The target is Centromere protein J-like.

Target sequence: MTKKVISADQKTKTVTFLNGDIKHILEDGKVVYHYAGSKTTQTTYPSGLEVLHFANKQIEKRHPGGKREILFPDQTIKYLEPDGSEETIFPDGTVVYLSPSGEKMVDFPNGQREVHTSQSKRREYPDGTVKTIYPSGQQETKYASGRVHVRKMKGVTVSQPE

Starting minibinder sequence: MDLEDLSPEELEDLFNADETGRRMEELAEEAERQTAAVKEVARLAKENPDGDLSAVWEYLVGL

All structures and effects described here come from computation, and none from experiment.

## Variant 1: L53F and W57A

With binder changes L53F and W57A, predicted binding stays about level with the starting design, our first reference. W57 lies across target K104, V106, E114, V115, H116 and K121, and alanine keeps only H116. Meanwhile, residue 53 leaves target F108 for a patch including R123, K131 and I133. Gain and loss may cancel, but the pair cannot tell us that. Neither change is kept.

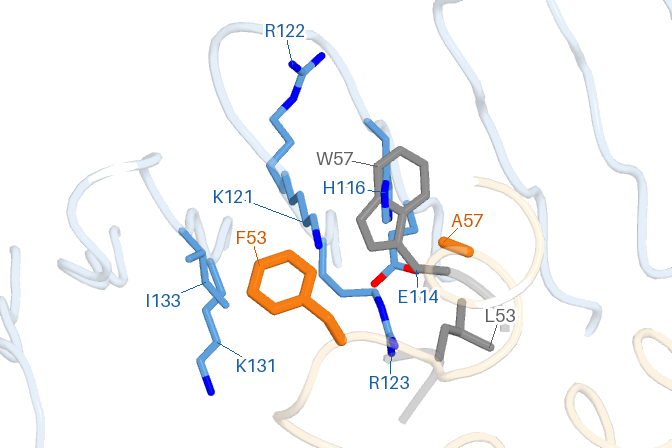
L53F and W57A near target H116, R123 and I133, with the old binder laid onto the new pose, old side chains in gray, new ones in orange and target residues in blue. In every panel, a dashed line is a polar contact in that particular model; some don't hold up in repeat predictions, and the text doesn't count them.

## Variant 2: E32D and W57A

Together, E32D and W57A are predicted to stabilize the complex. On the first helix, the shorter D32 turns a packing contact with target N56 into a hydrogen bond. On the second, A57 gives up the broad tryptophan footprint and sits against target F108 and E114. The large ring appears dispensable, though neither change can be credited alone. This becomes the reference.

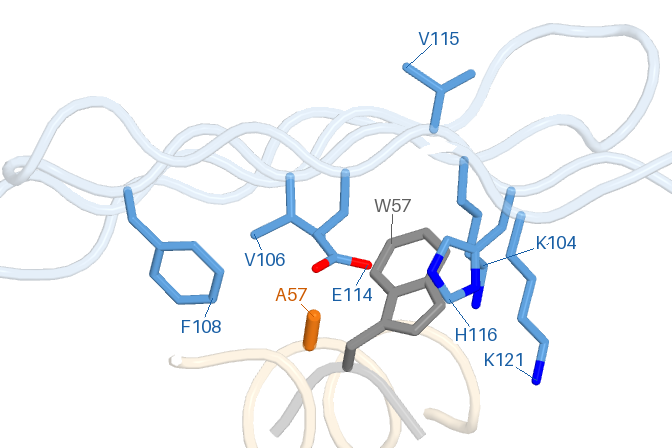
W57A among target K104, V106, F108, E114 and H116.

## Variant 3: A28I and L63F

A28I with L63F is probably a worse binder, by prediction. A28 only grazes the target, whereas I28 presses on target S38 and F54; the terminal F63 finds no lasting partner. Binder A31 loses its backbone hydrogen bond to target N56, and binder E10 its salt bridge to target K4, so the extra bulk may displace the first helix. The reference stands.

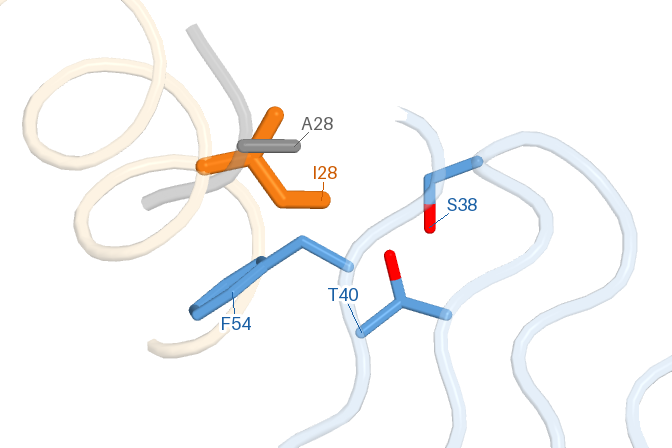
A28I beside target S38, T40 and F54.

## Variant 4: V41I and S54Q

Basically, V41I and S54Q push predicted binding downward. I41 rests on target F90 just as valine does. S54 hydrogen-bonds to target E114 and lies against R123, but the longer glutamine only brushes R123. That loss is a plausible cause, although the salt bridge to target K4 also goes. Both changes are dropped.

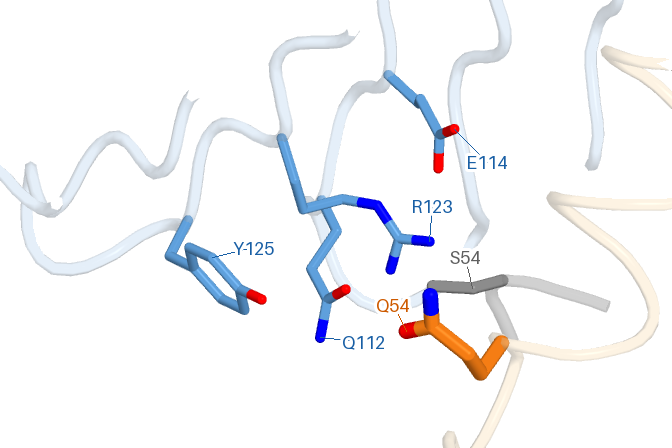
S54Q near target Q112, E114, R123 and Y125.

## Variant 5: A28M and V56M

The variant carrying A28M and V56M has lower predicted affinity than the reference. M28 reaches target S38 and F54, and M56 keeps valine's contact with target F108, while neighbouring binder A57 loses that ring. A larger residue 28 again accompanies a setback, suggesting limited room there, though again it comes with a second change. Neither is retained.

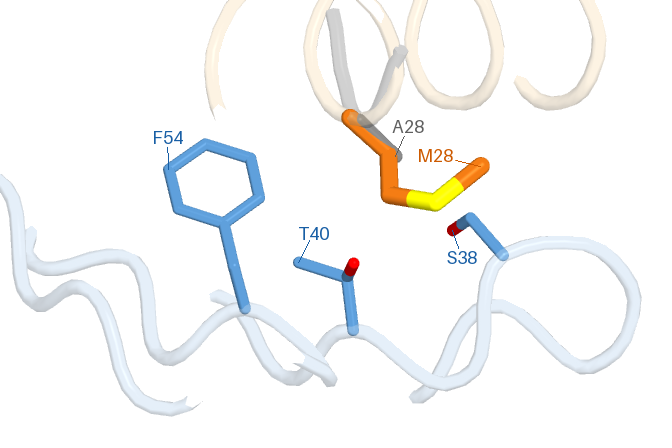
A28M beside target S38, T40 and F54.

## Variant 6: L53Y and V56F

For L53Y and V56F, modelled binding is essentially unchanged. Both aromatic rings meet target F108, as the smaller side chains do, and Y53 also reaches target N110. Against that, residue 53 loses its backbone hydrogen bond to target Q112, and binder V38 leaves target F90. Extra bulk here seems to buy nothing overall, and the reference stays.

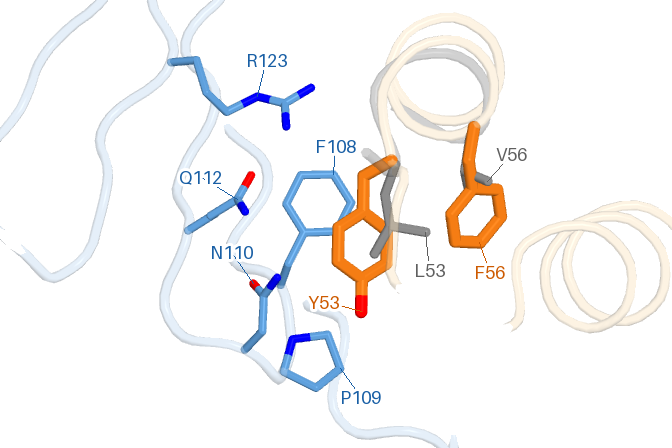
L53Y and V56F around target F108, N110 and Q112.

## Variant 7: V38I, L53F and V61S

The combination V38I, L53F and V61S leaves the computed complex about as stable as before. I38 keeps target F72, T76 and F90. F53 again moves to the patch around target R123 and I133, while binder L60 comes off target F90 and V96. S61 hydrogen-bonds to target K104 but lacks valine's packing against K104 and H116. It looks like an even trade, and is not carried forward.

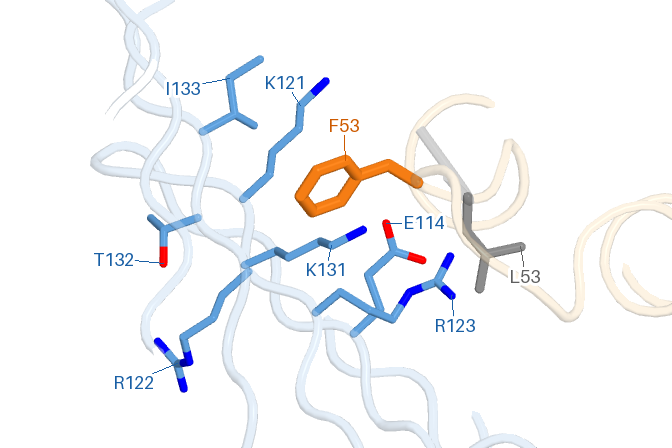
L53F near target R123, K131 and I133, with the old binder laid onto the new pose.

## Variant 8: Q34Y and V61M

Q34Y with V61M is probably neutral for predicted binding. Y34 keeps target F72 and adds I70 and K78. M61 spreads along the target strands from K104 to H116, but gives up the backbone hydrogen bond to K104. Binder E58 also loses its salt bridge to target K121, and these losses may offset the wider packing. The reference is unchanged.

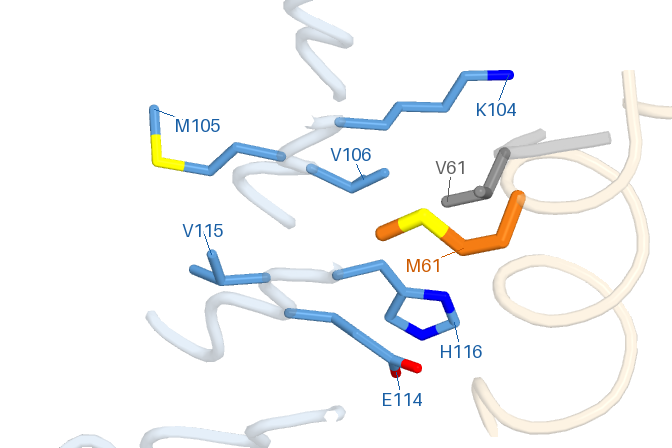
V61M against target K104, M105, V106, E114 and H116.

## Variant 9: Q34I and L53F

Q34I and L53F send predicted binding down. In the reference, Q34 lies on target F72 and L53 on target F108. The variant cannot be placed reliably on the target, so there are no new contacts to explain the result, and it is set aside.

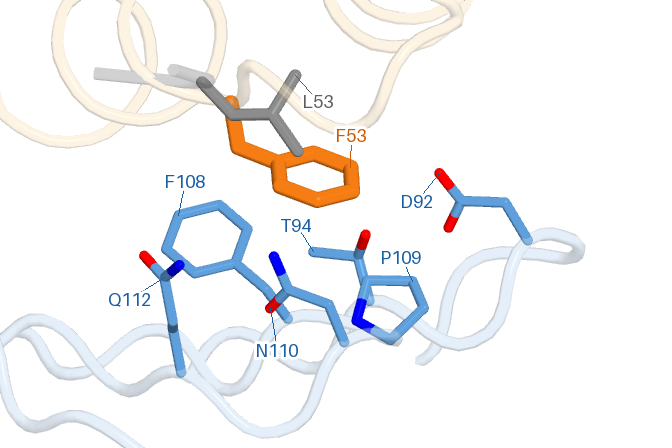
L53F with target D92, T94, F108 and Q112.

## Variant 10: M24G and S54M

With M24G and S54M on the binder, computed affinity falls. M24 packs against target Y35 and T40; glycine has no side chain and offers only a backbone hydrogen bond to target S38. M54 touches target E114 but loses serine's hydrogen bond to it. Either loss could be responsible, and neither change is kept.

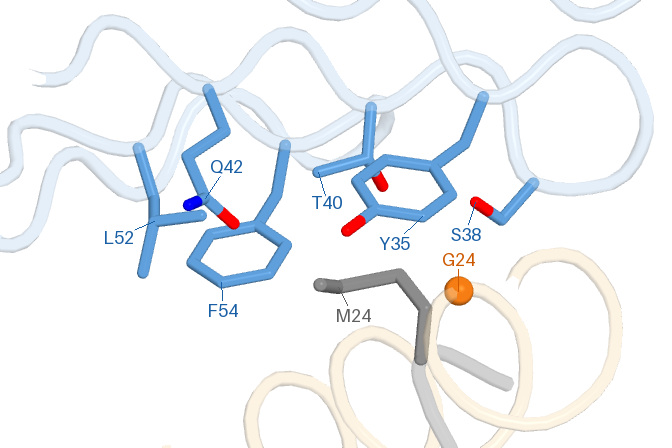
M24G near target Y35, S38 and T40.

## Variant 11: K39E and A42T

With K39E and A42T, predicted binding improves on the reference. Neither first-helix position holds a steady target contact before or after, so the contacts do not explain the gain. Swapping a positive charge for a negative one might suit the target's many lysines and arginines at a distance, but that is conjecture. Both changes enter the reference.

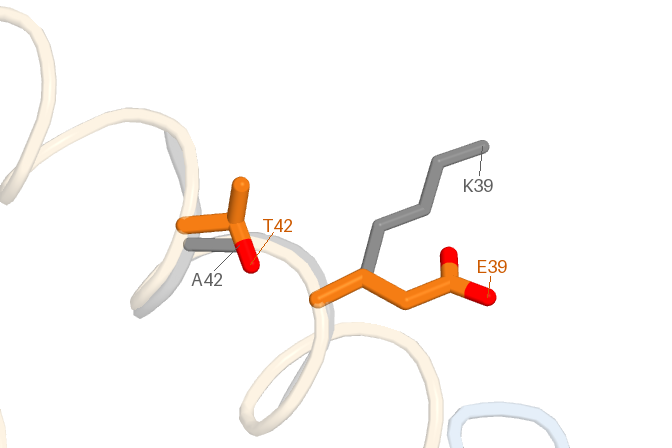
A42T and K39E, with no target residue close enough to be drawn.

## Variant 12: V38R and D52G

V38R and D52G are predicted to destabilize the complex severely. V38 sits against target F72 and T76, whereas D52, in the binder's connecting loop, only skims target Q112 and Y125. No dependable pose emerges for the variant. A long, charged arginine on a largely hydrophobic patch is the likelier culprit, although glycine could also loosen the loop. The reference stands.

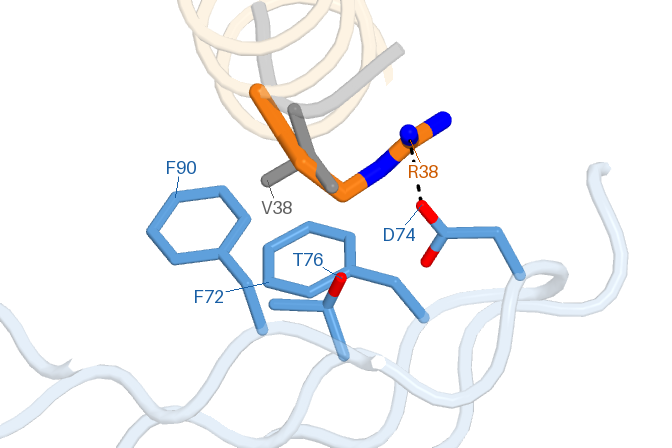
V38R with target F72, D74, T76 and F90.

## Variant 13: M24R and L53F

M24R with L53F is expected to be a far worse binder. Its placement is too uncertain to read contacts from. Since L53F also appears in two neutral variants, suspicion falls mainly on M24R, which puts a charge where methionine lies against target Y35 and T40. Both changes are discarded.

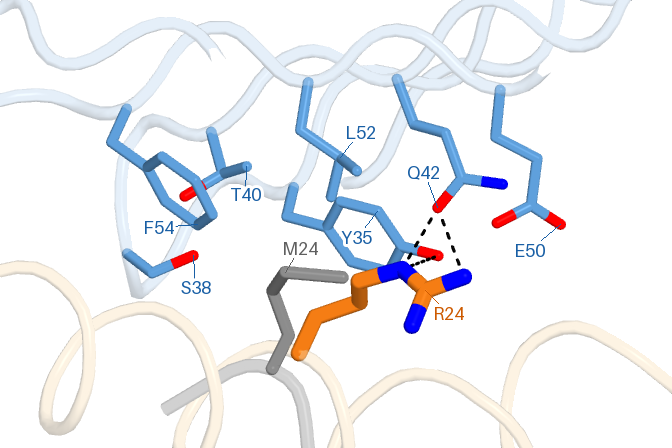
M24R with target Y35, T40, L52 and F54.

## Variant 14: L27F and D32N

Basically, L27F and D32N move predicted binding neither way. F27 meets target F54 as leucine does, and N32 preserves the hydrogen bond to target N56. This suggests that hydrogen bonding matters more than charge at binder position 32. The reference keeps L27 and D32.

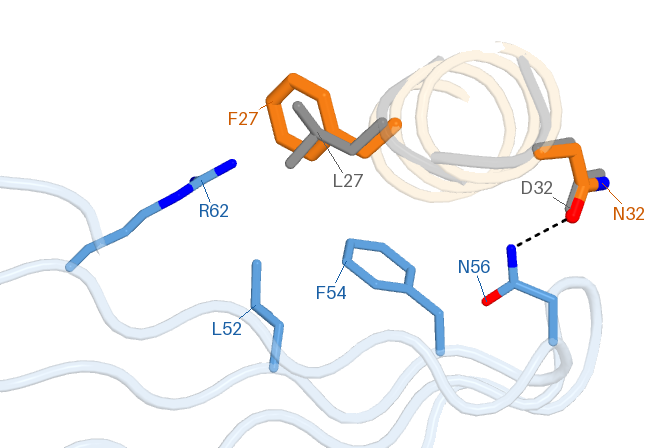
L27F and D32N near target L52, F54, N56 and R62.

## Variant 15: L14I and L27I

The variant with L14I and L27I shows higher predicted affinity than the reference. L14 has no stable partner, but its beta-branched isomer reaches target T2 and F17. I27 stays on target F54, and the backbone of binder D5 gains a hydrogen bond to target K4. Closer engagement of the target's N-terminal region may explain the gain. Both changes are carried forward.

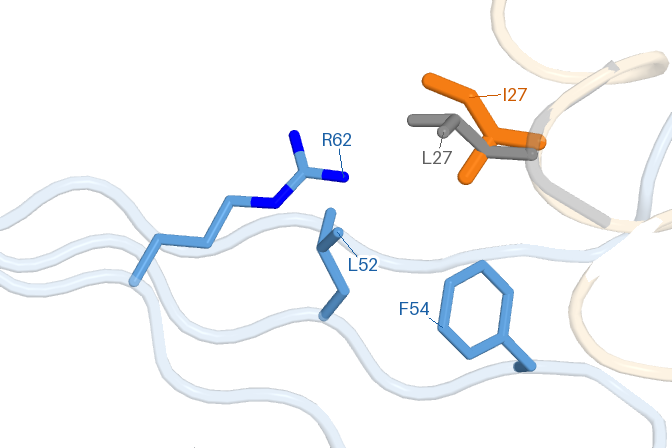
L27I beside target L52, F54 and R62.

## Variant 16: L6F, A45L and L63M

For L6F, A45L and L63M, modelled binding improves. A45 makes no steady contact, whereas leucine spans target F90, D92, T94 and F108. F6 keeps target K4 and adds T2, while M63, like the leucine it replaces, hardly reaches target K104. Binder T42 also gains a hydrogen bond to target D74. Filling the space by the two target phenylalanines is an attractive explanation, though it is not tested alone. All three join the reference.

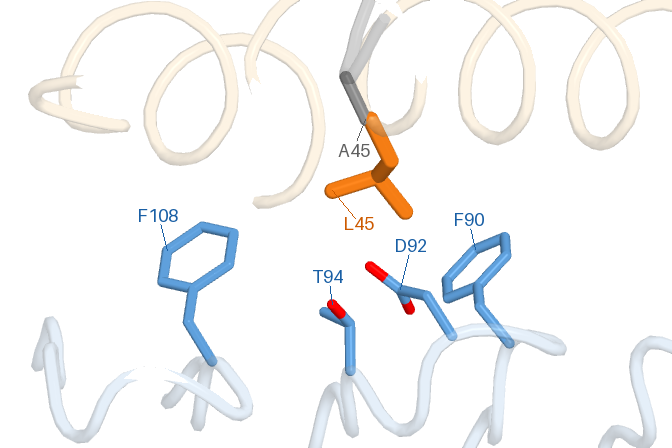
A45L among target F90, D92, T94 and F108.

## Variant 17: D5A, D13W and E58K

D5A, D13W and E58K leave the predicted stability of the complex much the same. A5 retains the hydrogen bond to target K4, which needs only backbone. W13 trades a salt bridge with target K23 for packing across V15, F17, K23 and I25. K58 forfeits the salt bridges to target K121 and R123. New nonpolar contact may balance the lost charge pairs, and the reference stays.

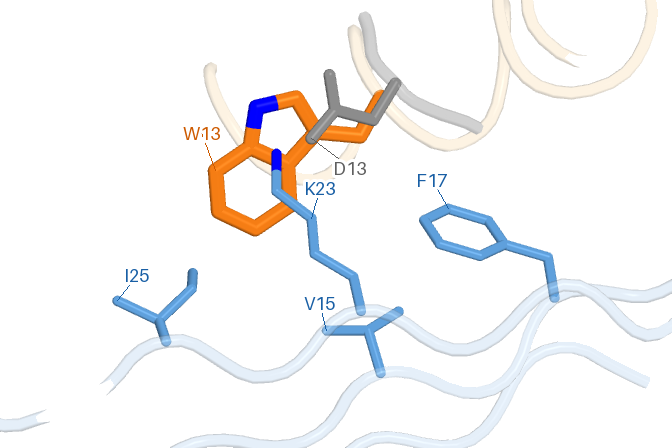
D13W against target V15, F17, K23 and I25.

## Variant 18: V41G

V41G alone probably makes a better binder, by prediction. Valine rests on target F90, and glycine scarcely reaches it. Binder M63 now settles on that ring, while binder V56 leaves target F108. Glycine usually costs helix stability, so the benefit may come from making room for the binder's C-terminus. The change is kept.

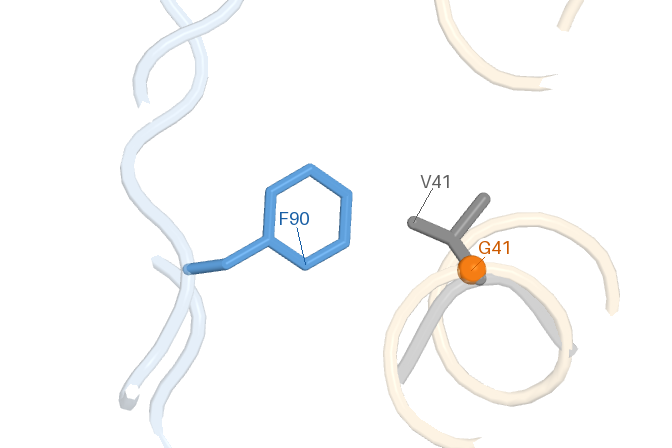
V41G beside target F90.

## The best design and what the target favors

Variant 18 is the best design overall, with predicted binding far better than the starting design's. It carries L6F, L14I, L27I, E32D, K39E, V41G, A42T, A45L, W57A and L63M.

Final sequence: MDLEDFSPEELEDIFNADETGRRMEEIAEEADRQTAAVEEGTRLLKENPDGDLSAVAEYLVGM

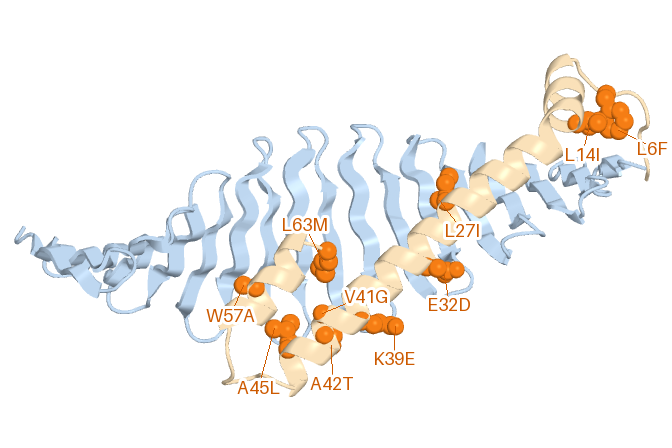
The whole final complex, with the target pale blue, the binder pale orange and side chains that differ from the start as orange spheres.

The predictions favor a binder that lays medium-sized hydrophobic side chains along the aromatic residues of the target's strands. On the first helix, I14 meets target F17, M24 meets Y35, I27 meets F54, V38 meets F72, and L45 bridges F90 and F108. From the second helix and tail, L53, A57, L60, V61 and M63 cover the target surface around F90, V106, F108 and H116.

Short polar side chains suit the target's loops: binder D32 and T35 hydrogen-bond to target N56, and binder T42 to target D74. Acidic binder residues E10, D13 and E58 pair with target lysines, although the last two can be replaced together in a neutral variant.

Small residues are favored at binder positions 28, 41 and 54, and alanine suffices at 57. The predictions argue most strongly against arginine at 24 or 38, and also against stripping the side chain from 24, while variants with larger aromatics at 27, 34, 53 or 56 bring no net gain. Only V41G is tested by itself, so the other preferences remain inferences from combined changes.